# Fitting a helical minibinder to the response regulatory domain of AruR

A lysine stands on a loop of AruR, a transcriptional regulatory protein from Pseudomonas aeruginosa, where a cluster of charged residues meets a hydrophobic patch. With its charged tip and greasy stem, it offers a binder both kinds of chemistry. Our target is the response regulatory domain that carries it.

Target sequence: RVLVVDDDPVIRELLQAYLGEEGYDVLCAGNAEQAEACLAECAHLGQPVELVLLDIRLPGKDGLTLTRELRVRSEVGIILITGRNDEIDRIVGLECGADDYVIKPLNPRELVSRAKNLI

The starting minibinder, 78 residues long: PIRDFEKVFRIIDGIRRRLREKGALSDDDELIVLIYLDMAERGYRRAIAGGADDRETRYRIRSYRRIIRMAREVMAAA

Predicted starting complex, target first:
């Protein structure tokens, strides 16, 4: 089970469709609050999220803050997704506990390969 | 798979217009185009391999080709 966290509804729909075609059960959230609620509900139901694909740029609580908070309480796989000009965010993201880091625009086949490595 | 080709055409046309106006693709727009390109290439190959020659299949093949062309033109212009 994979959770995609991105504020762009087109990107959420595309990643859900793309990863779903690869056989993943994909959930989506538009912000950190929705992501936290989804993670808690899946854990409560005994169907935990195994991988979070997390855009650093989110409204409200950003992806770096969410990563730090998630790592305090979970070993869930975290791949951060960021823009080309965010070199500092890459370094900080790995220090916050992310397992991997990809820069947009990424090859979607590469995303699947990285997801397989963490699941 | 792509279910609404007209929606995809509109999205890519919007990206092309933004590229023309701004001179560069945003990171999000580039990602969207790359995902659609990959999905269309895979869909095209599946439609050809299926071998059916009905109206629905011909429409899907033409639509995949159009997406591929549009996406490649956007990436080449960026």
């Amino acid at each position: 089970r994979v959770l995609v966290v991105d504020d762009d509804p087109v990107i959420r729909e595309l990643l859900q469709a793309y990863l779903g075609e690869e056989g993943y059960d994909v959930l989506c959230a538009g912000n950190a609050e929705q992501a936290e609620a989804c993670l808690a509900e899946c854990a409560h139901l005994g169907q935990p999220v195994e991988l979070v694909l997390l855009d650093i740029r989110l409204p409200g609580k950003d992806g770096l803050t969410l990563t730090r908070e998630l790592r305090v309480r979970s070993e869930v796989g975290i791949i951060l997704i960021t823009g080309r000009n965010d070199e500092i965010d890459r370094i900080v993201g790995l220090e916050c506990g992310a397992d991997d880091y990809v820069i947009k625009p990424l090859n979607p086949r590469e995303l699947v390969s990285r997801a397989k490595n963490l699941i | 798979p792509i279910r609404d080709f007209e929606k995809v055409f509109r999205i890519i046309d919007g990206i092309r217009r933004r590229l023309r106006e701004k001179g560069a693709l945003s990171d999000d727009d580039e990602l969207i185009v790359l995902i659609y390109l990959d999905m269309a290439e895979r869909g095209y190959r599946r439609a050809i391999a299926g071998g059916a020659d009905d109206r629905e299949t011909r429409y899907r093949i033409r639509s995949y080709r159009r997406i591929i062309r549009m996406a490649r033109e956007v990436m080449a212009a960026a």

Every structure and outcome described here comes from computation, with nothing measured at the bench.

That lysine is the target's Lys104. The binder lays its second helix across it, reaching from the target's Arg84, over Ile11 and Leu14, to Tyr18, Glu21 and Glu22. Each new design mutates the best design so far, and its mutations are carried forward only if it does better.

## 1. I32Y and L34Y

The binder's Ile32 rests against the target's Val10, Ile11 and Leu14, while Leu34 meets the target's Pro105. What happens when both become tyrosine? The pair is predicted to be severely damaging, and no reliable bound arrangement emerges. Bulky, polar-tipped rings may fit these hydrophobic surfaces poorly, though either mutation could be responsible.

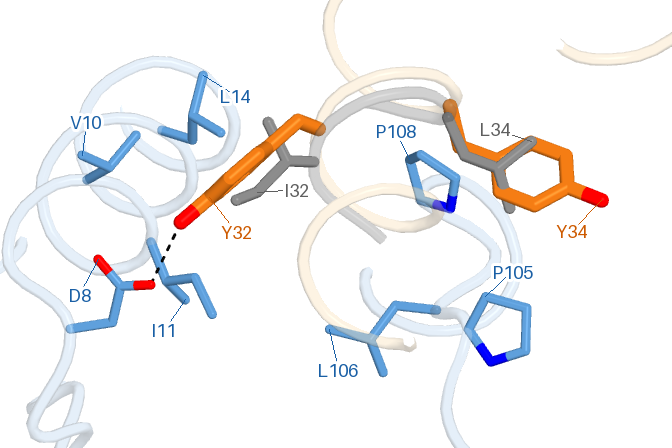
I32Y and L34Y near the target's Val10, Ile11, Leu14 and Pro105, with old side chains gray, new ones orange and target residues blue. The close-ups each come from a single predicted structure, whose polar contacts are dashed; the text counts only contacts that most of the models share.

## 2. D38H and E41Q

The binder's Asp38 hydrogen-bonds to the target's Tyr18, touches Pro108 and forms a salt bridge with Arg109. Binder Glu41 has no steady partner. How does replacing both acids go? The design is inferior by the score. Its placement is uncertain, perhaps because a mostly neutral histidine cannot reproduce the aspartate's pairing.

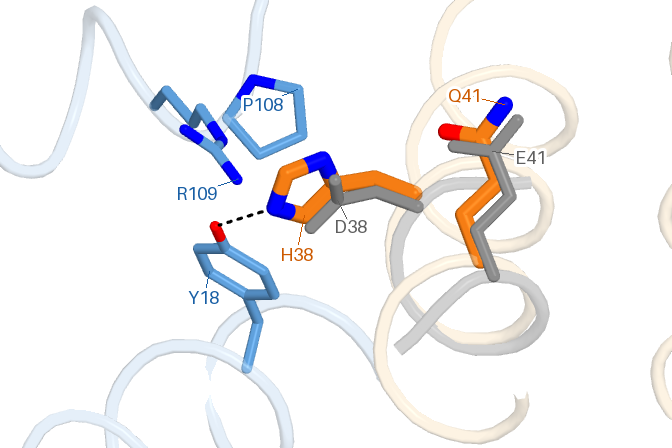
D38H and E41Q with the target's Tyr18, Pro108 and Arg109.

## 3. D38T and R42K

The binder's Asp38 and Arg42 pair with the target's Arg109 and Glu22, respectively. Can threonine and lysine stand in? Together they are predicted to be harmful, and the binder finds no convincing position. Lysine keeps its predecessor's charge, making threonine the likelier suspect, but the two effects are not separated.

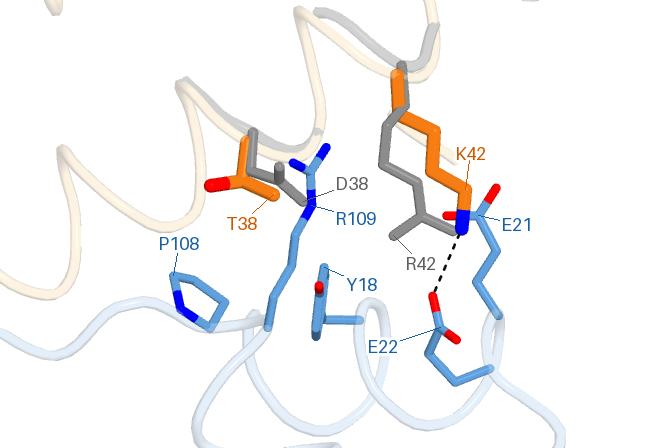
D38T and R42K beside the target's Tyr18, Glu22 and Arg109.

## 4. V74I and M75L

Val74 and Met75, on the binder's third helix, make no lasting contact with the target. Does changing them matter? It is predicted to be helpful, and this becomes the best design so far, with both mutations carried forward. Neither new residue reaches the target, although the binder's Ile11 now touches the target's Val10. A subtle shift in helix packing is possible, but direct contacts do not explain the gain.

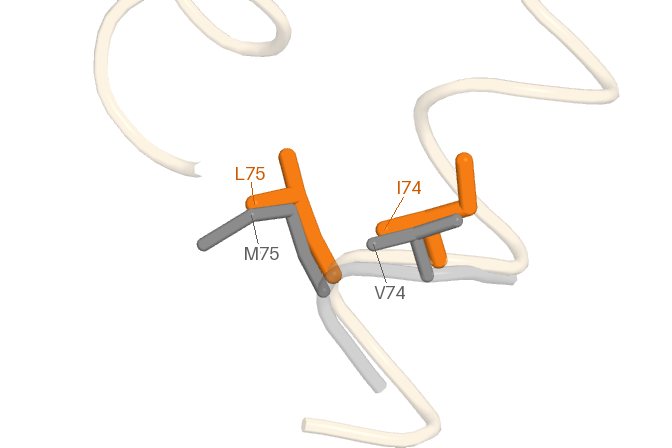
V74I and M75L, with no target residue near enough to draw.

## 5. D27Q and D28Y

The binder's Asp27 lies against the target's Gly83, Arg84 and Lys104, engaging both the backbone and the charge of Arg84. Binder Asp28 pairs with the target's Lys104, close to the like-charged Asp8. What do glutamine and tyrosine do here? They are predicted to be very harmful. No dependable complex appears, plausibly because two salt bridges go and a large ring arrives.

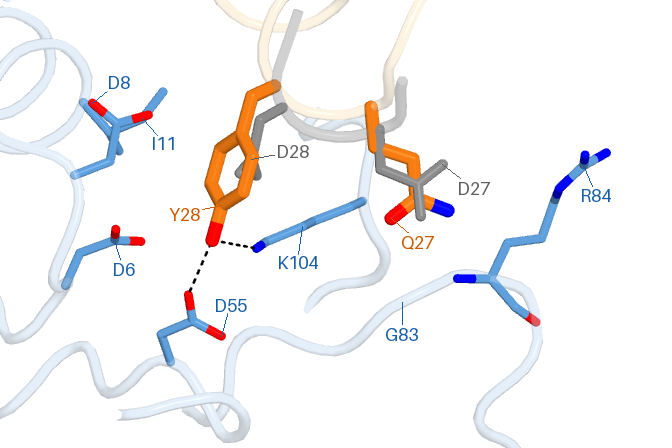
D27Q and D28Y among the target's Asp8, Gly83, Arg84 and Lys104.

## 6. L34Y

In the best design so far, Leu34 only grazes the target's Pro105, Leu106 and Pro108. How does tyrosine fare on its own? By the score, it is inferior. The ring settles on Pro105, but binder Asp27 and Ile35 lose their packing against the target's Arg84 and Tyr18. This edge may be ill suited to a large aromatic group.

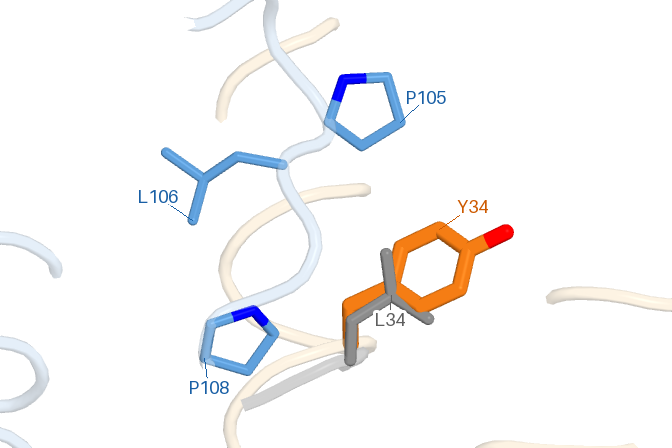
L34Y beside the target's Pro105, Leu106 and Pro108.

## 7. I35T and R46V

The binder's Ile35 nestles among the target's Leu14, Tyr18 and Pro108, and Arg46 pairs with the target's Glu21. What follows from shrinking both? The change is predicted to be damaging. Thr35 keeps the same neighbors, Val46 reaches nothing, and binder Asp27 loses its hydrogen bond to the target's Arg84. A hydroxyl in greasy surroundings, the missing salt bridge, or both may be the cost.

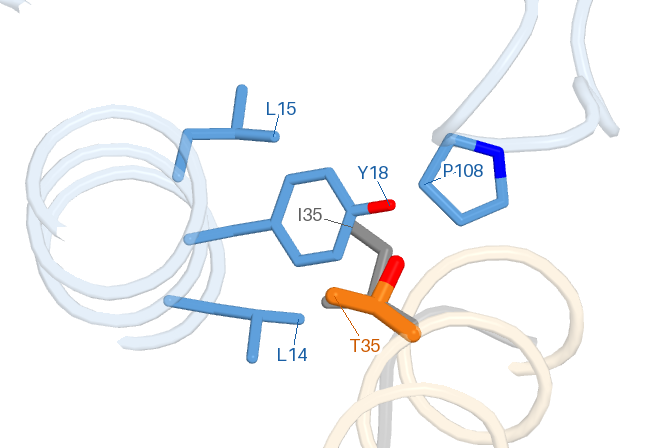
I35T amid the target's Leu14, Leu15, Tyr18 and Pro108.

## 8. D27S and R42I

Toward opposite ends of the binder's second helix, Asp27 and Arg42 form salt bridges with the target's Arg84 and Glu22. Will uncharged residues serve? This combination is inferior by the score. Ser27 touches only the target's Lys104 and Ile42 has no steady partner, suggesting that at least one of those charge pairs matters.

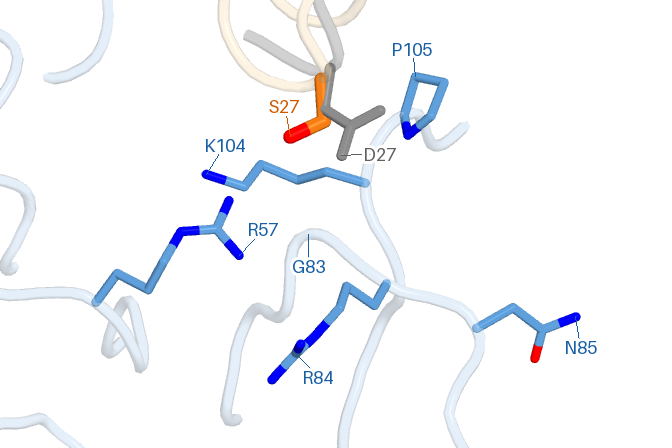
D27S near the target's Gly83, Arg84 and Lys104.

## 9. I32W and D38W

The binder's Ile32 covers the target's Val10, Ile11 and Leu14, and Asp38 engages the target's Tyr18 and Arg109. How do two tryptophans compare? They are predicted to be highly damaging. The binder can no longer be placed with confidence, possibly because one or both rings hold the helix away from the surface.

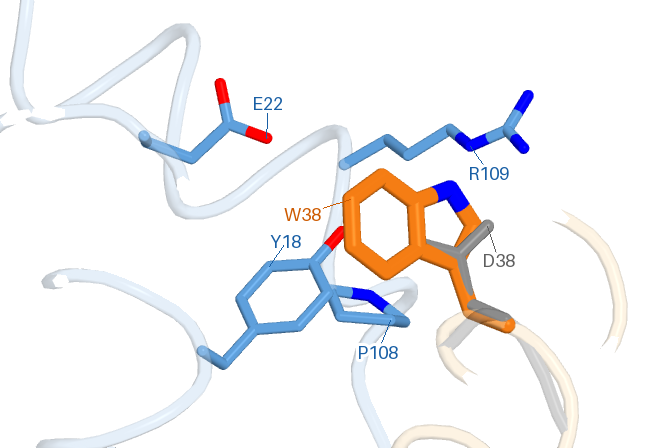
D38W, laid onto the earlier design's pose, with the target's Tyr18, Pro108 and Arg109.

## 10. L34V

The binder's Leu34 skims the target's Pro105, Leu106 and Pro108. What if it is trimmed to valine? The mutation is predicted to be harmless, with no real gain, so leucine stays. Valine brushes the same residues. The packing contacts lost with L34Y disappear here too, so their loss alone probably does not explain the tyrosine result.

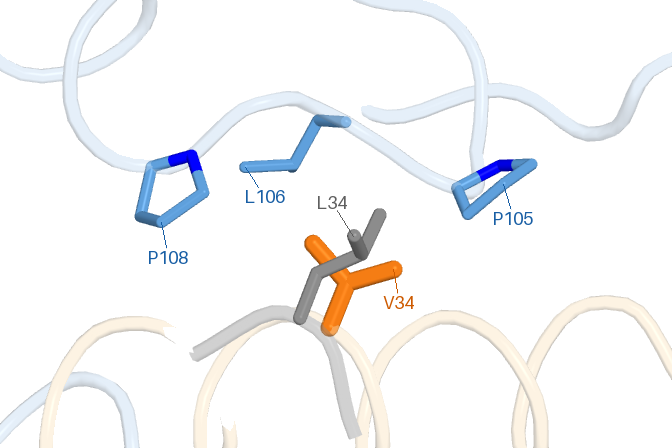
L34V next to the target's Pro105, Leu106 and Pro108.

## 11. D27E

The binder's Asp27 holds the target's Arg84 through a salt bridge and a backbone hydrogen bond. Does an acid one carbon longer behave alike? Glutamate is predicted to be harmful. It retains both interactions, while binder Leu31 slips off the target's Lys104. The contacts explain little, though the extra length may nudge the helix.

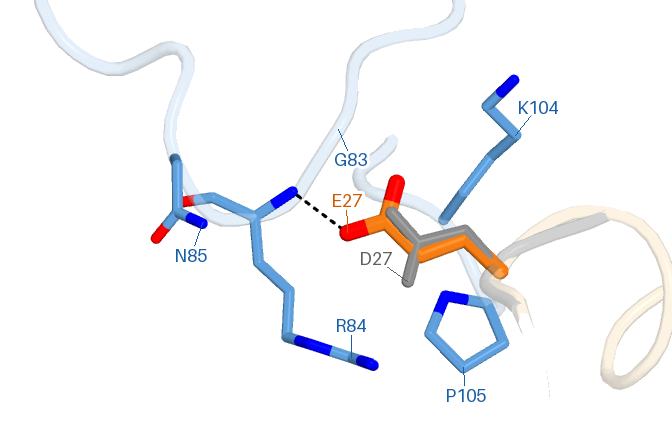
D27E by the target's Gly83, Arg84 and Lys104.

## 12. D38T and R45M

The target's Arg109 attracts the binder's Asp38 and sits near the like charge of binder Arg45. What comes of neutralizing both binder residues? The result is inferior by the score. Thr38 touches only the target's Tyr18, Met45 touches nothing, and binder Ile35 and Met39 lose that tyrosine. Any relief from repulsion seems outweighed by these losses.

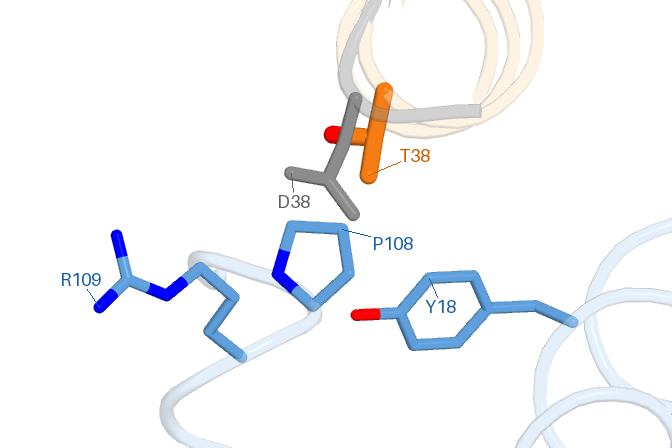
D38T facing the target's Tyr18, Pro108 and Arg109.

## 13. D28W

The binder's Asp28 is attracted to the target's Lys104 but lies near its acidic Asp8. Is tryptophan a fair trade? It is predicted to be severely harmful, and no trustworthy docking remains. A large neutral ring cannot form the salt bridge and probably crowds this polar corner.

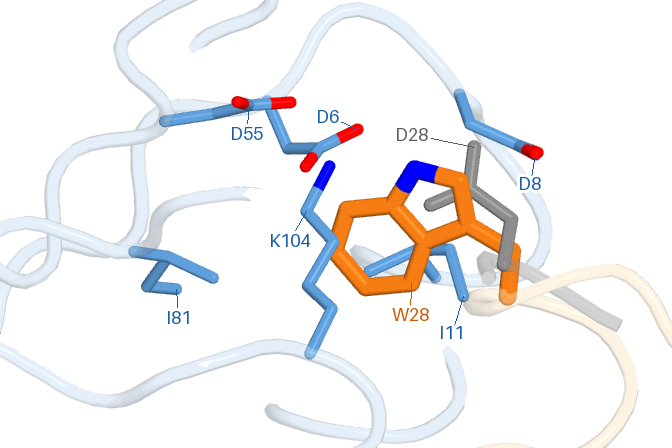
D28W among the target's Asp8, Asp55 and Lys104.

## 14. L34I

The binder's Leu34 makes only glancing contact around the target's Pro105. What about its isomer, isoleucine? The swap is predicted to be tolerated, finishing about level, and is not kept. Ile34 leans on Pro105, while binder Asp27 loses packing against the target's Arg84. Medium-sized aliphatic residues appear interchangeable here.

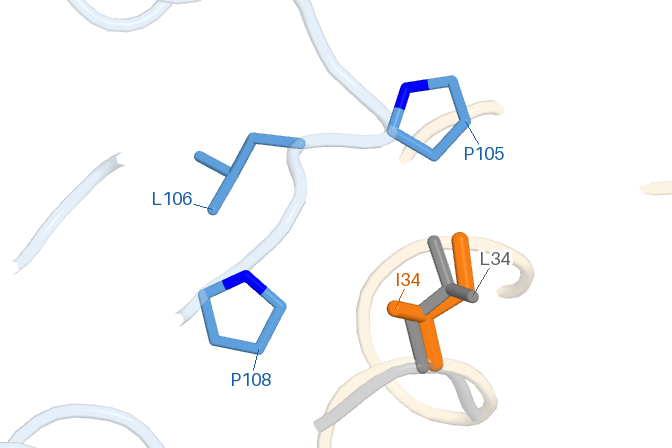
L34I alongside the target's Pro105, Leu106 and Pro108.

## 15. L34G and R46A

The binder's Leu34 borders the target's Pro105, and Arg46 pairs with the target's Glu21. What happens when both are cut back? The design is predicted to be damaging to the interface. Neither replacement contacts the target. Glycine may loosen the helix and alanine gives up a salt bridge, so either could account for the drop.

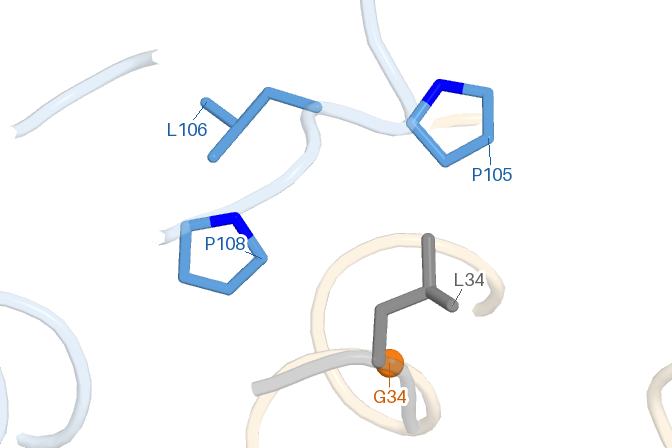
L34G opposite the target's Pro105, Leu106 and Pro108.

## 16. D38F

The binder's Asp38 makes polar links to the target's Tyr18 and Arg109. Can phenylalanine take its place? The ring is inferior by the score. It lies against the target's Asn107, Pro108 and Arg109 but offers neither a hydrogen bond nor a charge. This single mutation suggests that the aspartate's polar chemistry is worth more than added bulk.

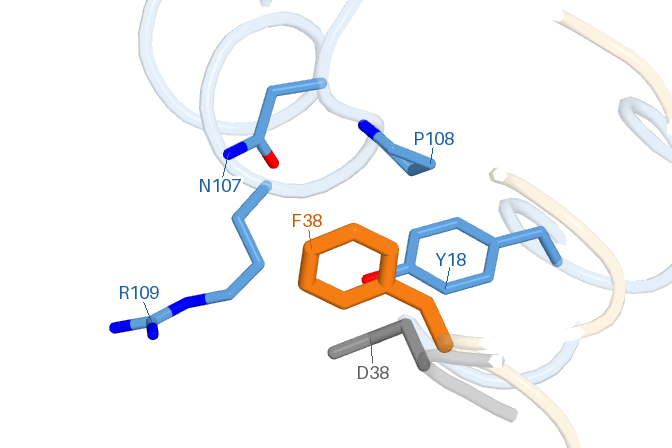
D38F with the target's Tyr18, Asn107, Pro108 and Arg109.

## 17. L31W

The binder's Leu31 sits between the target's Ile11, Lys104 and Leu106. How does tryptophan fare there? It is predicted to be strongly advantageous, and L31W joins the best design so far. Trp31 keeps those neighbors, adds the target's Leu15, Ile81 and Pro105, and hydrogen-bonds to the backbone of Leu106. The indole apparently fills a hydrophobic pocket that leucine leaves partly empty, while its NH finds a partner.

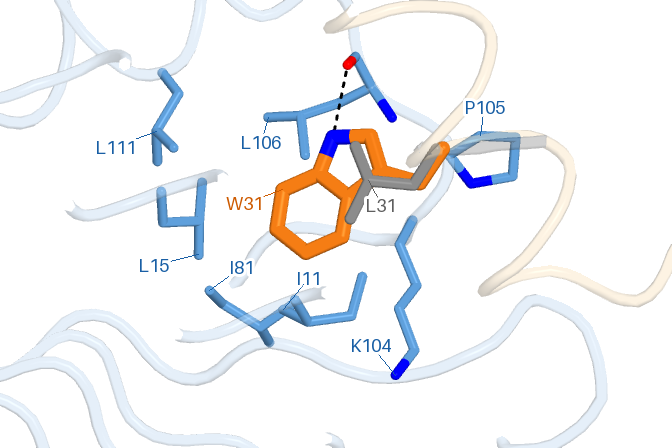
L31W among the target's Ile11, Leu15, Ile81, Lys104 and Leu106.

## 18. W31Y

The binder's Trp31 reaches the target's Ile81 and bonds to the Leu106 backbone. Can another aromatic residue do that job? Tyrosine is far inferior by the score, so tryptophan stays. Tyr31 retains most of the packing but misses both Ile81 and the hydrogen bond. The pocket seems to reward the indole's particular shape and donor position.

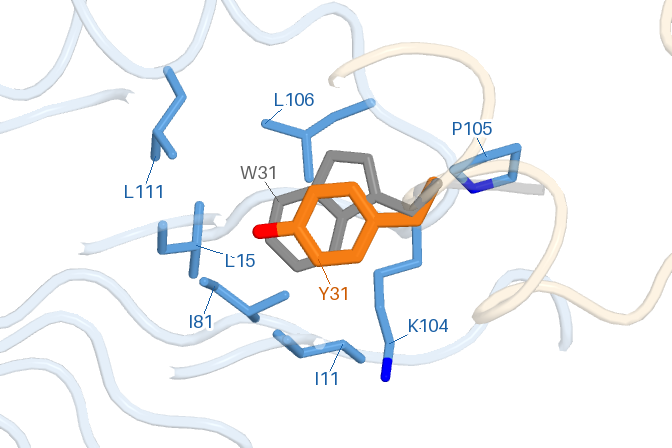
W31Y with the target's Leu15, Ile81, Lys104 and Leu106.

## 19. I11A and D27E

Ile11, on the binder's first helix, touches the target's Val10, while binder Asp27 meets the target's Arg84, Lys104 and Pro105. What if the first shrinks and the second grows? The pair is predicted to be very damaging. Ala11 loses contact, and Glu27 keeps the backbone hydrogen bond but gives up the Arg84 salt bridge and the Lys104 packing. D27E alone is unfavorable in design 11, but that binder lacks Trp31, so each mutation's share is uncertain.

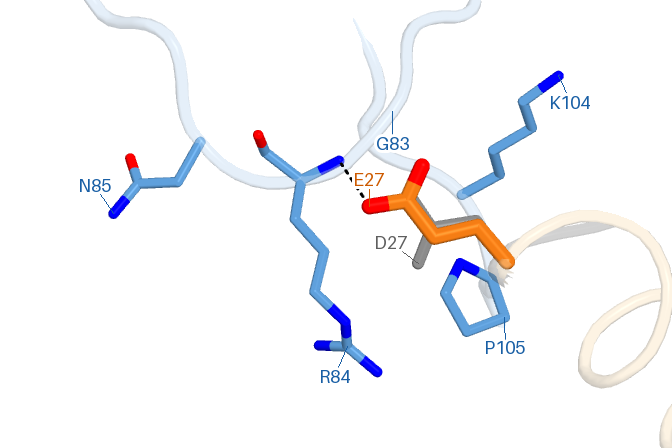
D27E near the target's Gly83, Arg84, Lys104 and Pro105.

## What this target wants from a binder

The overall best is design 17, which carries L31W, V74I and M75L. It is far superior to the start by the score and its interface is confidently modelled, though whether it really binds is unknown.

Final sequence: PIRDFEKVFRIIDGIRRRLREKGALSDDDEWIVLIYLDMAERGYRRAIAGGADDRETRYRIRSYRRIIRMAREILAAA

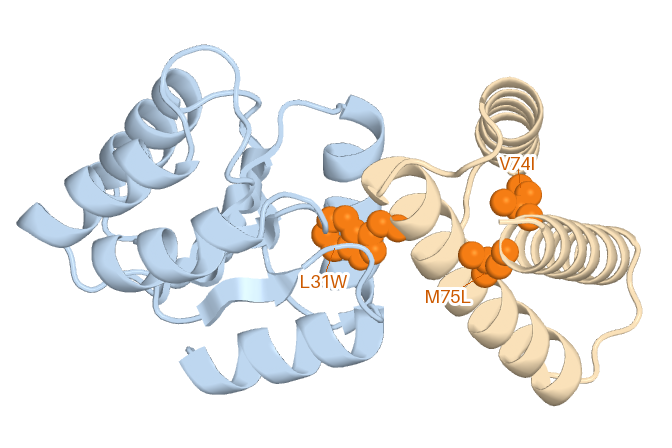
The final complex, with the target pale blue, the binder pale orange and the side chains changed by L31W, V74I and M75L as orange spheres.

The predictions favor a helix anchored by tryptophan at binder position 31, reaching the target's Leu15 and Ile81 and bonding to the Leu106 backbone. Around it, the binder's Ile32, Ile35, Tyr36 and Met39 cover the target's hydrophobic stretch from Val10 to Tyr18. Binder position 34 accepts leucine, valine or isoleucine. Away from the interface, the binder's Ile74 and Leu75 are favored as a pair, for unclear reasons.

The predictions also favor aspartates at binder positions 27, 28 and 38, facing the target's Arg84, Lys104 and the Tyr18 and Arg109 pair, respectively. The binder's Arg42 and Arg46 complement the target's Glu22 and Glu21, though the evidence for them comes only from double mutations.

The substitutions to avoid, by these predictions, are glutamate at binder position 27, tryptophan at 28, phenylalanine at 38, and tyrosine at 34 or in place of Trp31. Large rings at 32 also look risky, although they appear only alongside other mutations. Added bulk seems to pay where the target has a pocket to receive it.